Nanobody mutations against a bacterial macro domain-containing protein

A phenylalanine at the very end of the target sequence marked the binding site, where it lay among hydrophobic loop residues and near two helical glutamates. The target was a bacterial macro domain-containing protein, and the binder was a nanobody. Nothing here was measured: structures and binding outcomes alike are predictions.

Target sequence: MAVEVRKHLPLFLTDSDMVVIPVHVTNQRKSWDRYPINEAKLEYPLAYCHYRRLQDANLTEAGEPVLSIGIESKVICWLPLARDVRRHYKMHWLIRGLRRMNELGLHKKYSIAFPAIGVYEEDKIDPVIVYKSVKKYLGNGAFPVEFFIDF

Starting nanobody: QVQLVESGGGSVQAGGSLRLSCAASGNVGSIVFIGWFRQGPGKEREGVASIYKVSDRLYYTDSVKGRFTISQDNAKNTIYLQMNSLKPEDTAMYFCAGVSRIRRGNRYRGLEEYWGRGTQVTVSS

Folding the sequences together gives this model.
């Protein structure tokens, strides 16, 4: 299946089964104001509560996907890309996370919506490299991967 | 069902300004995305400026950034597009379009698009 680019569409208007959300390892107040985390909180408040409890219990790790399954109508894949909100996302944590998603076969179980990472200054990640990495690790699955840009 | 009605189009010289309005009626609470799209002569329809209603986050296409402003008046269920420093390249039919979520009970069932009839904007040299 191909990676399909989505322009001018909000991430949470996706029909995909799974939505990937970049997050932080630690639970800090300003972390949840950051896009797309702030919109994930509004759209999937139960999945947000699930991830927050794991943060508070020190059960999250950079580069290790956390899934909120069976809580709401979508599967939310939380992808910790930095320790805390004061740090920019790290490309090596993104690569580790994508590899882990591939190893878990998530691209073979779910259609996946992947957000615009690297388009905002605070991300400090090259979005072209993000796209190529998503294609490399998730593009050979059973379902389409939507790659959202511009929104 | 949702109805979208545009107004405010017209002719203006380059450098001028226009303000478009889009009034929404019907089941407006179901709208999660609303914005302006345009189609110029011989061109494909493109997005111009939009609002993601869940978070009020705004989008602008690059060619209009700094010149166009989208805004909303939720009491009137109306969005606006303030178009400043207009260029001949902005000449197009401008459409208001919206997307609603369809639910059955608490389950998401899909998306439904609604389009206005359009309003013409013509920018002369």
């Amino acid at each position: 299946m191909a990676v399909e680019v989505r322009k001018h569409l909000p991430l949470f208007l996706t029909d995909s089964d799974m939505v990937v959300i970049p997050v932080h390892v630690t639970n800090q107040r300003k972390s949840w104001d950051r896009y797309p985390i702030n919109e994930a909180k509004l759209e999937y408040p139960l999945a947000y509560c699930h991830y927050r409890r794991l943060q508070d219990a020190n059960l999250t790790e950079a580069g290790e996907p956390v899934l909120s399954i069976g809580i709401e109508s979508k599967v939310i894949c939380w992808l910790p890309l930095a320790r805390d909100v004061r740090r920019h996302y790290k490309m090596h944590w993104l690569i580790r996370g994508l590899r882990r998603m591939n190893e878990l076969g998530l691209h073979k179980k779910y259609s996946i919506a992947f957000p615009a990472i690297g388009v905002y200054e605070e991300d400090k990640i090259d979005p072209v490299i993000v796209y190529k990495s998503v294609k490399k690790y998730l593009g050979n699955g059973a379902f389409p991967v939507e790659f959202f840009i511009d929104f | 069902q949702v109805q979208l009605v545009e107004s405010g189009g017209g002719s203006v010289q380059a450098g001028g300004s226009l303000r478009l309005s889009c009034a929404a009626s019907g089941n407006v609470g179901s709208i999660v995305f609303i914005g302006w799209f345009r189609q110029g002569p011989g061109k494909e329809r493109e997005g111009v400026a939009s609002i993601y209603k869940v978070s009020d986050r705004l989008y602008y296409t690059d060619s209009v950034k700094g010149r166009f402003t989208i805004s909303q008046d939720n009491a009137k269920n109306t969005i606006y597009l303030q178009m400043n420093s207009l260029k001949p390249e902005d000449t197009a039919m401008y459409f208001c379009a919206g997307v609603s979520r369809i639910r059955r009970g608490n389950r998401y069932r899909g998306l439904e698009e609604y389009w206005g009839r359009g309003t013409q904007v013509t920018v002369s040299s």

Numbering runs sequentially along each chain, without an antibody scheme. Mutated positions are always the binder's, and the residues they touched are the target's. Each mutant was made from, and compared with, the best design so far, called the working design.

The first mutant changed Y to R at position 52, V to I at 54, R to S at 57 and R to T at 101. Binder Y52, V54 and R101 all touched target E43, while R57 formed a salt bridge with E39. Against the target, this variant was predicted to perform far worse than the starting design. No reliable pose emerged, possibly because both glutamates lost their original partners.

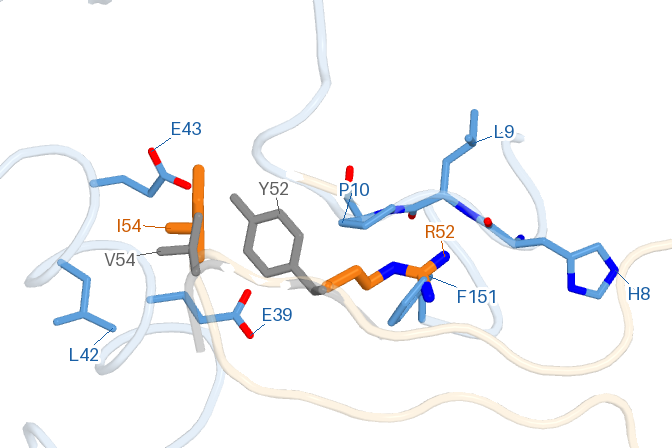
Y to R at 52 and V to I at 54 are overlaid on the earlier pose near target E39 and E43, with old side chains gray, new ones orange and target residues blue. In every panel, a dashed line is a polar contact in that particular model; the text counts only contacts that most of the models share.

Next came S to E at position 55 and Y to E at 108, where the old residues hydrogen-bonded to target E39 and D15, respectively. Predicted binding was severely impaired. The binder could not be placed with confidence, and repulsion between carboxylates was a plausible cause.

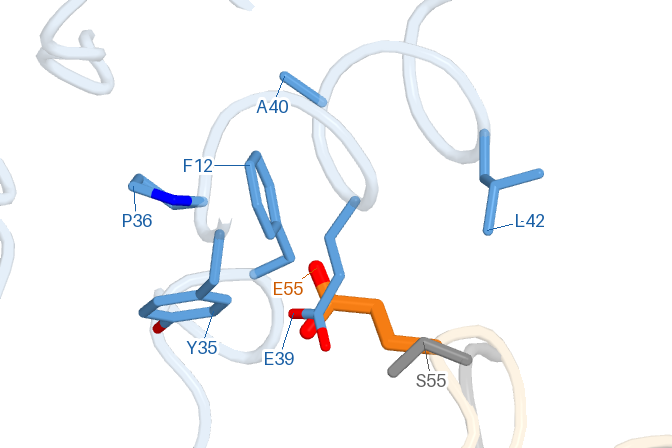
S to E at 55 is overlaid on the earlier pose near target E39.

Another mutant combined S to A at position 50, S to K at 55 and R to K at 57. Binder S50 had touched target F151, S55 had touched E39, and R57 had reached both. The changes seemed to hurt modelled binding greatly. With no dependable pose, contacts could not show which was responsible.

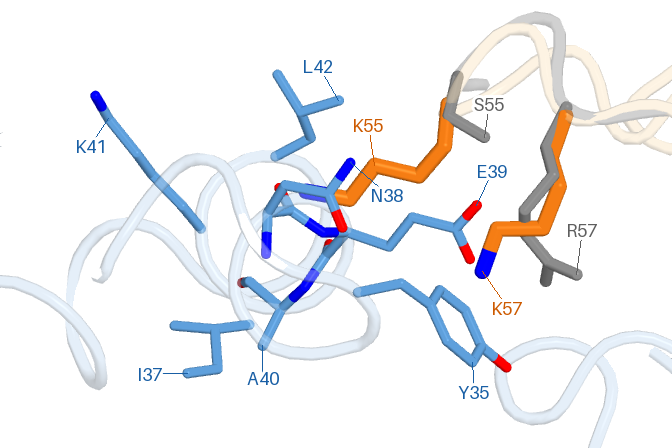
S to K at 55 and R to K at 57 are overlaid on the earlier pose near target Y35 and E39.

V to R at position 54 was paired with R to M at 57. The valine had rested against target L42 and E43, and the arginine against Y35 and F151. This variant was computed to perform far worse than the working design. Its placement was uncertain, but methionine could not have kept the salt bridge to target E39.

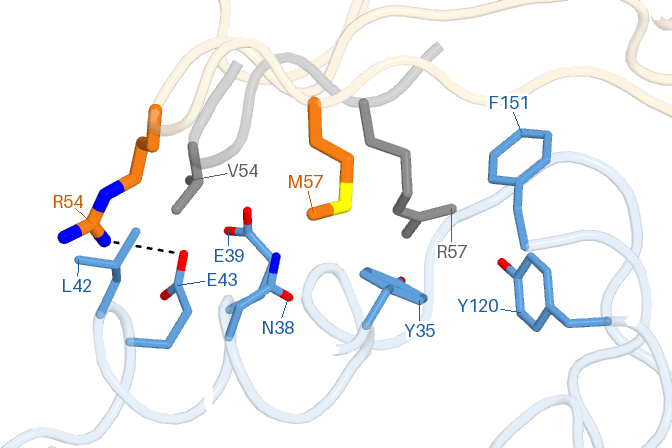
V to R at 54 and R to M at 57 appear with target Y35, E39 and L42.

F to H at position 33 came with R to K at 57, Y to Q at 59 and R to W at 101. The first three had surrounded target F151, and binder R101 had paired with E43. Expected binding was badly impaired. No clear pose formed, perhaps reflecting lost hydrophobic cover and a lost charge pair.

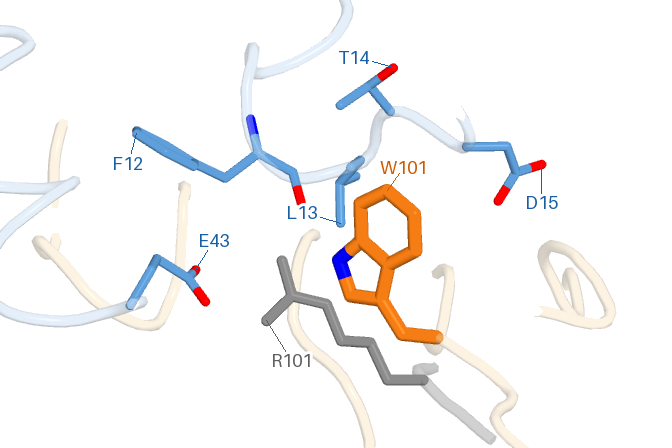
R to W at 101 is overlaid on the earlier pose near target F12 and E43.

S to H at position 55 and R to W at 57 replaced two polar partners of target E39. The pair seemed to hurt predicted binding severely. The pose was unresolved, and the rings may have crowded the glutamate.

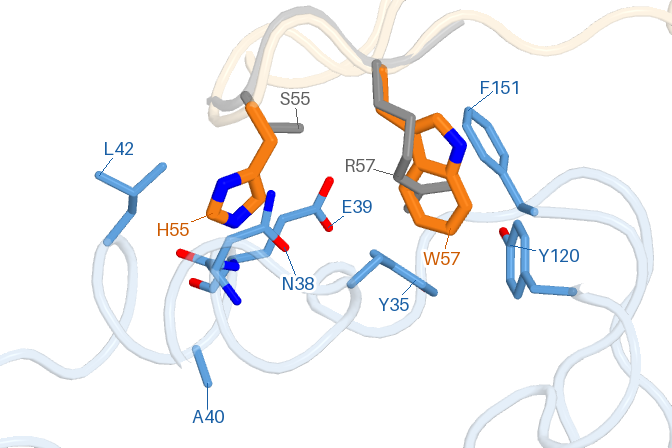
S to H at 55 and R to W at 57 are overlaid on the earlier pose near target Y35 and E39.

The next mutant carried F to N at position 33, Y to K at 52, V to Y at 54 and S to L at 55. Both old rings had covered target P10, L13 and F151, while the other two residues met the helix. It was predicted to perform far worse. No trustworthy pose remained, plausibly because polar side chains suited the hydrophobic patch poorly.

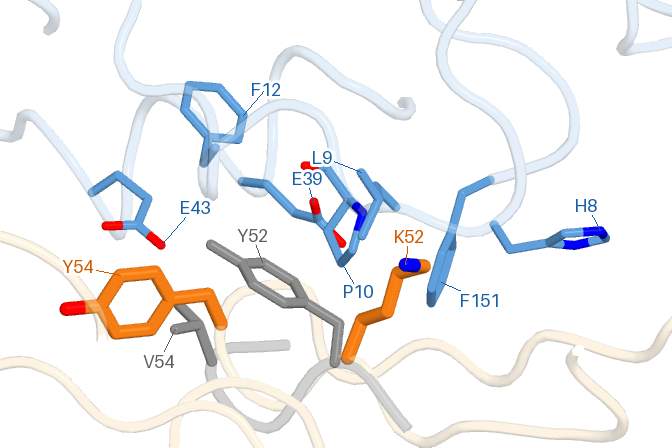
Y to K at 52 and V to Y at 54 are overlaid on the earlier pose near target P10 and E43.

V to A at position 32 joined V to I at 54, Y to F at 59 and E to W at 113. Binder V32 had touched L13, V54 the helix, and Y59 H8, D150 and F151, while E113 had no steady partner. Predicted binding was improved, and this became the working design. Binder A32 and I54 kept their predecessors' contacts, F59 let go of H8, and W113 and L111 both reached L9. The wider hydrophobic contact may have helped, though no mutation was tested alone.

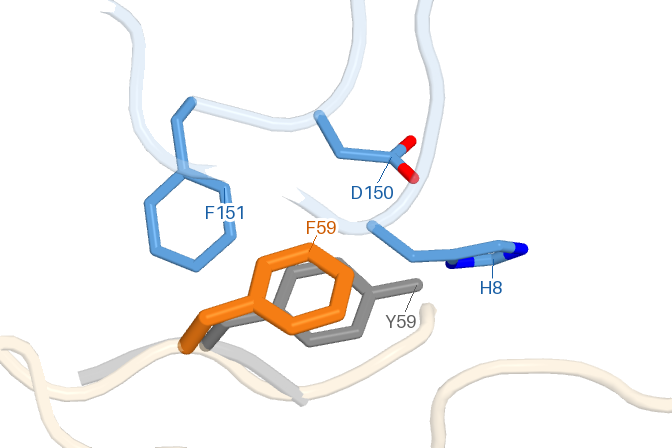
Y to F at 59 appears with target H8, D150 and F151.

F to Y at position 33, R to T at 57 and L to M at 111 followed. Binder F33 and L111 had shared target L13, and R57 had paired with E39. The changes seemed to hurt computed binding greatly. Binder Y33 added a hydrogen bond to the H8 backbone, but T57 kept only a hydrogen bond to E39, and M111 lost L9. The lost packing probably outweighed the gain.

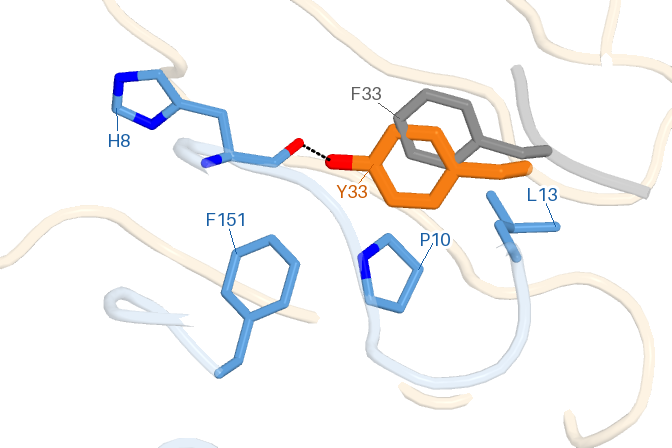
F to Y at 33 appears with target H8, P10, L13 and F151.

A to L at position 32 accompanied Y to W at 52, F to G at 59 and R to E at 107. Binder A32 had touched L13, Y52 had linked P10 and L13 to both glutamates, F59 had covered D150 and F151, and R107 had no stable contact. The variant was predicted to perform far worse. It found no convincing pose, perhaps because one ring was enlarged and another removed.

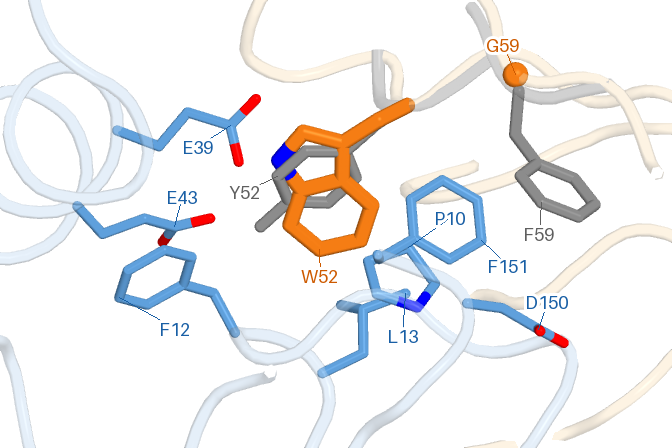
Y to W at 52 and F to G at 59 are overlaid on the earlier pose near target E43 and F151.

F to L at position 33 came with D to N at 56 and R to S at 107. Only the phenylalanine had made steady contacts, with target P10, L13 and F151. Modelled binding was improved, and all three mutations entered the working design. Binder L33 lost L13, N56 had no lasting partner and S107 grazed S73, so the contacts did not explain the gain.

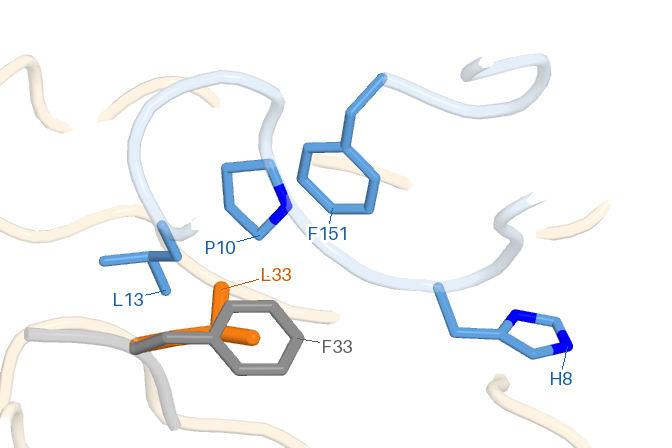
F to L at 33 appears with target P10, L13 and F151.

R to Q at position 57 and F to Y at 59 altered two neighbours of target F151, the first also paired with E39. Together they seemed to hurt predicted binding severely. Binder Y59 hydrogen-bonded to target Y35, but Q57 only brushed E39, and I54 left L42 and E43. This suggested a looser hold on the helix.

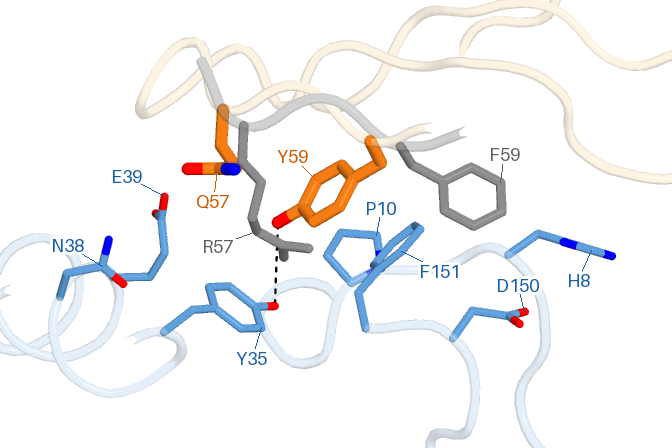
R to Q at 57 and F to Y at 59 appear with target Y35, E39 and F151.

Another mutant changed S to D at position 55, F to Y at 59 and R to G at 103. Binder S55 had hydrogen-bonded to E39, F59 had touched D150 and F151, and R103 had no regular partner. It was computed to perform far worse. The pose was uncertain, though an aspartate beside target E39 was probably repelled.

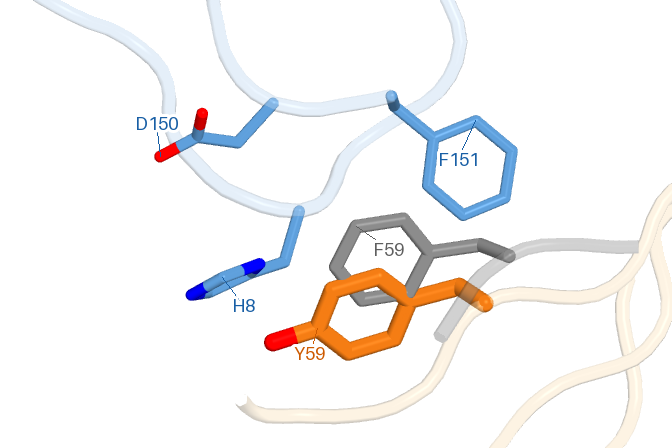
F to Y at 59 appears with target H8, D150 and F151.

R to Y at position 57 joined R to G at 101, S to E at 107 and R to D at 109. The first two arginines had formed salt bridges with target E39 and E43, while the other residues skimmed S73 and D15. Expected binding was heavily impaired. No reliable pose emerged, and the shift toward negative charge likely suited this acidic surface badly.

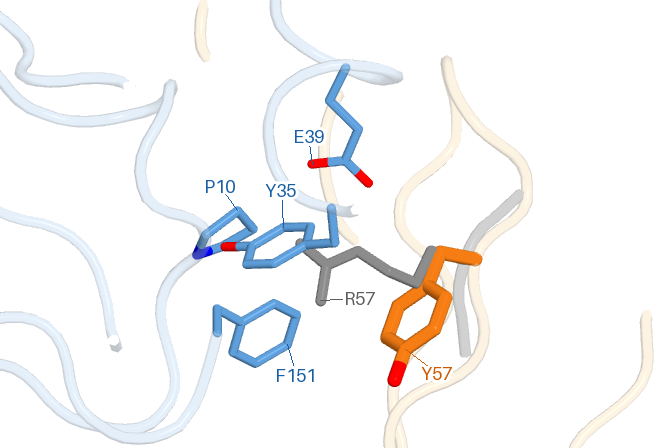
R to Y at 57 is overlaid on the earlier pose near target Y35 and E39.

L to F at position 33 was paired with R to K at 57. The leucine had touched target P10 and F151, and the arginine Y35, E39 and F151. The pair seemed to help predicted binding greatly, and both entered the working design. Binder F33 now spanned target H8, L9, P10, L13 and F151. Binder K57 lacked the salt bridge but lay against Y35, as did F59. Broader ring packing may have contributed, although phenylalanine had been here before and neither mutation was isolated.

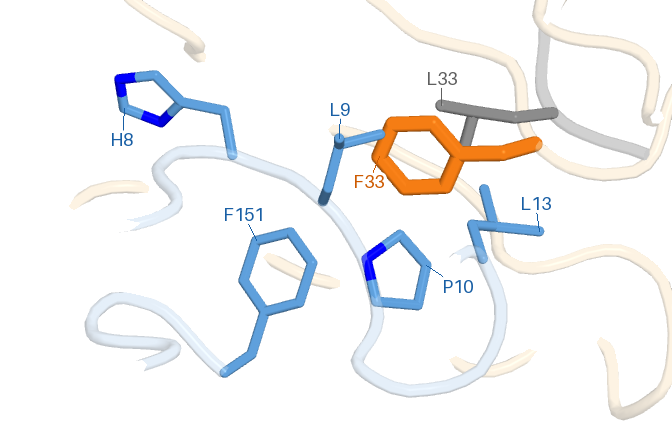
L to F at 33 appears with target H8, L9, P10, L13 and F151.

Y to V at position 52 came with I to S at 54, S to P at 55 and G to L at 110. The first three had held the target helix, and the glycine backbone had hydrogen-bonded to D15. The variant was predicted to perform far worse than the working design. It could not be placed reliably, perhaps because the hydroxyls serving target E39 and E43 were gone.

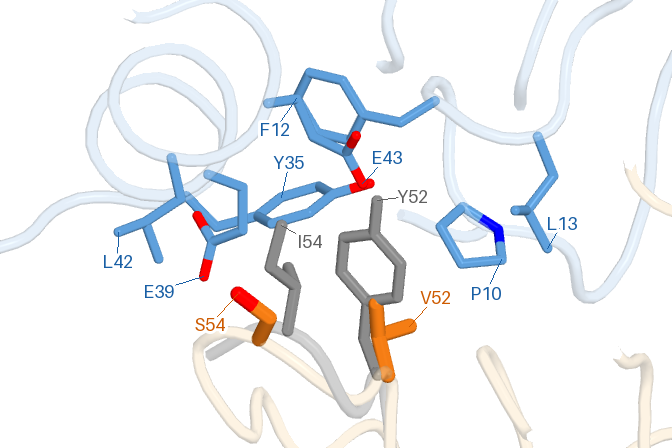
Y to V at 52 and I to S at 54 are overlaid on the earlier pose near target L42 and E43.

F to Y at position 59 accompanied R to G at 101 and R to K at 109. Binder F59 had touched Y35 and F151, R101 had engaged L13 and E43, and R109 had grazed D15. Computed binding was severely impaired. Binder K109 still grazed D15, but Y59 kept only F151 and G101 had no steady contact. Binder R103 took over the salt bridge to E43, apparently without making up for the losses.

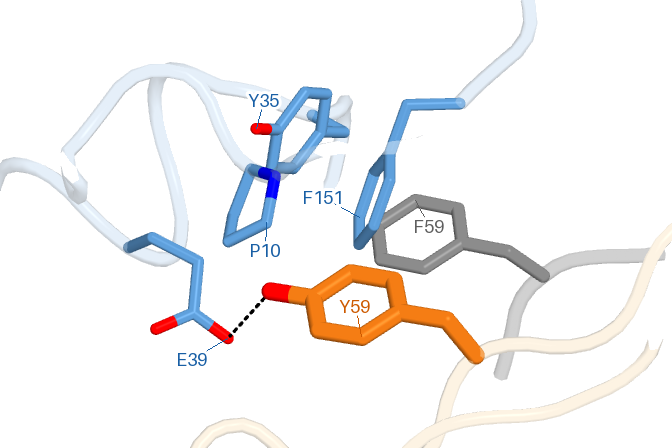
F to Y at 59 appears with target Y35 and F151.

The best design overall came from pairing L to F at position 33 with R to K at 57, and it was predicted to bind far better than the start. It differed from the starting nanobody in carrying A32, I54, N56, K57, F59, S107 and W113.

Final nanobody: QVQLVESGGGSVQAGGSLRLSCAASGNVGSIAFIGWFRQGPGKEREGVASIYKISNKLFYTDSVKGRFTISQDNAKNTIYLQMNSLKPEDTAMYFCAGVSRIRRGNSYRGLEWYWGRGTQVTVSS

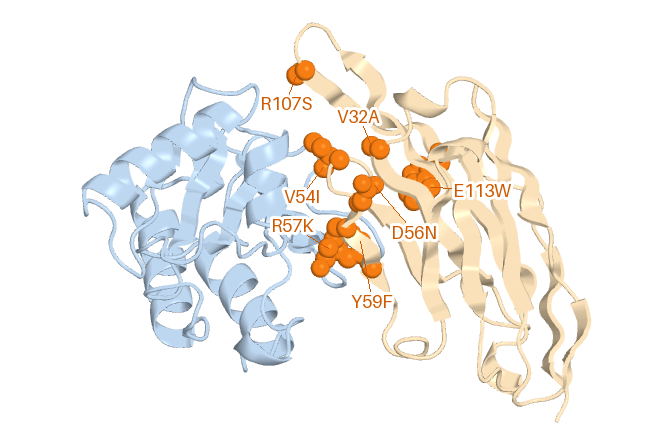
The final complex shows the target in pale blue and the binder in pale orange, with side chains that differ from the start as orange spheres.

The predictions favored aromatic and aliphatic cover for the target's loops. Binder F33 lay across H8, L9, P10, L13 and F151, framework F37 met H8, and L111 and W113 shared L9. At position 59, facing target Y35 and F151, they leaned toward phenylalanine over tyrosine.

Along the helix, they favored an aliphatic residue at position 54 against L42, and hydrogen-bond donors or positive charge for the glutamates: binder Y52 and R101 for E43, and S55 for E39. Position 57 appeared to want a long, basic side chain, though its salt bridge was dispensable. The predictions argued against uncharged residues at 57, acids facing target E39 or D15, and replacing binder Y52, S55 or R101, with the caution that each was tested only alongside other mutations.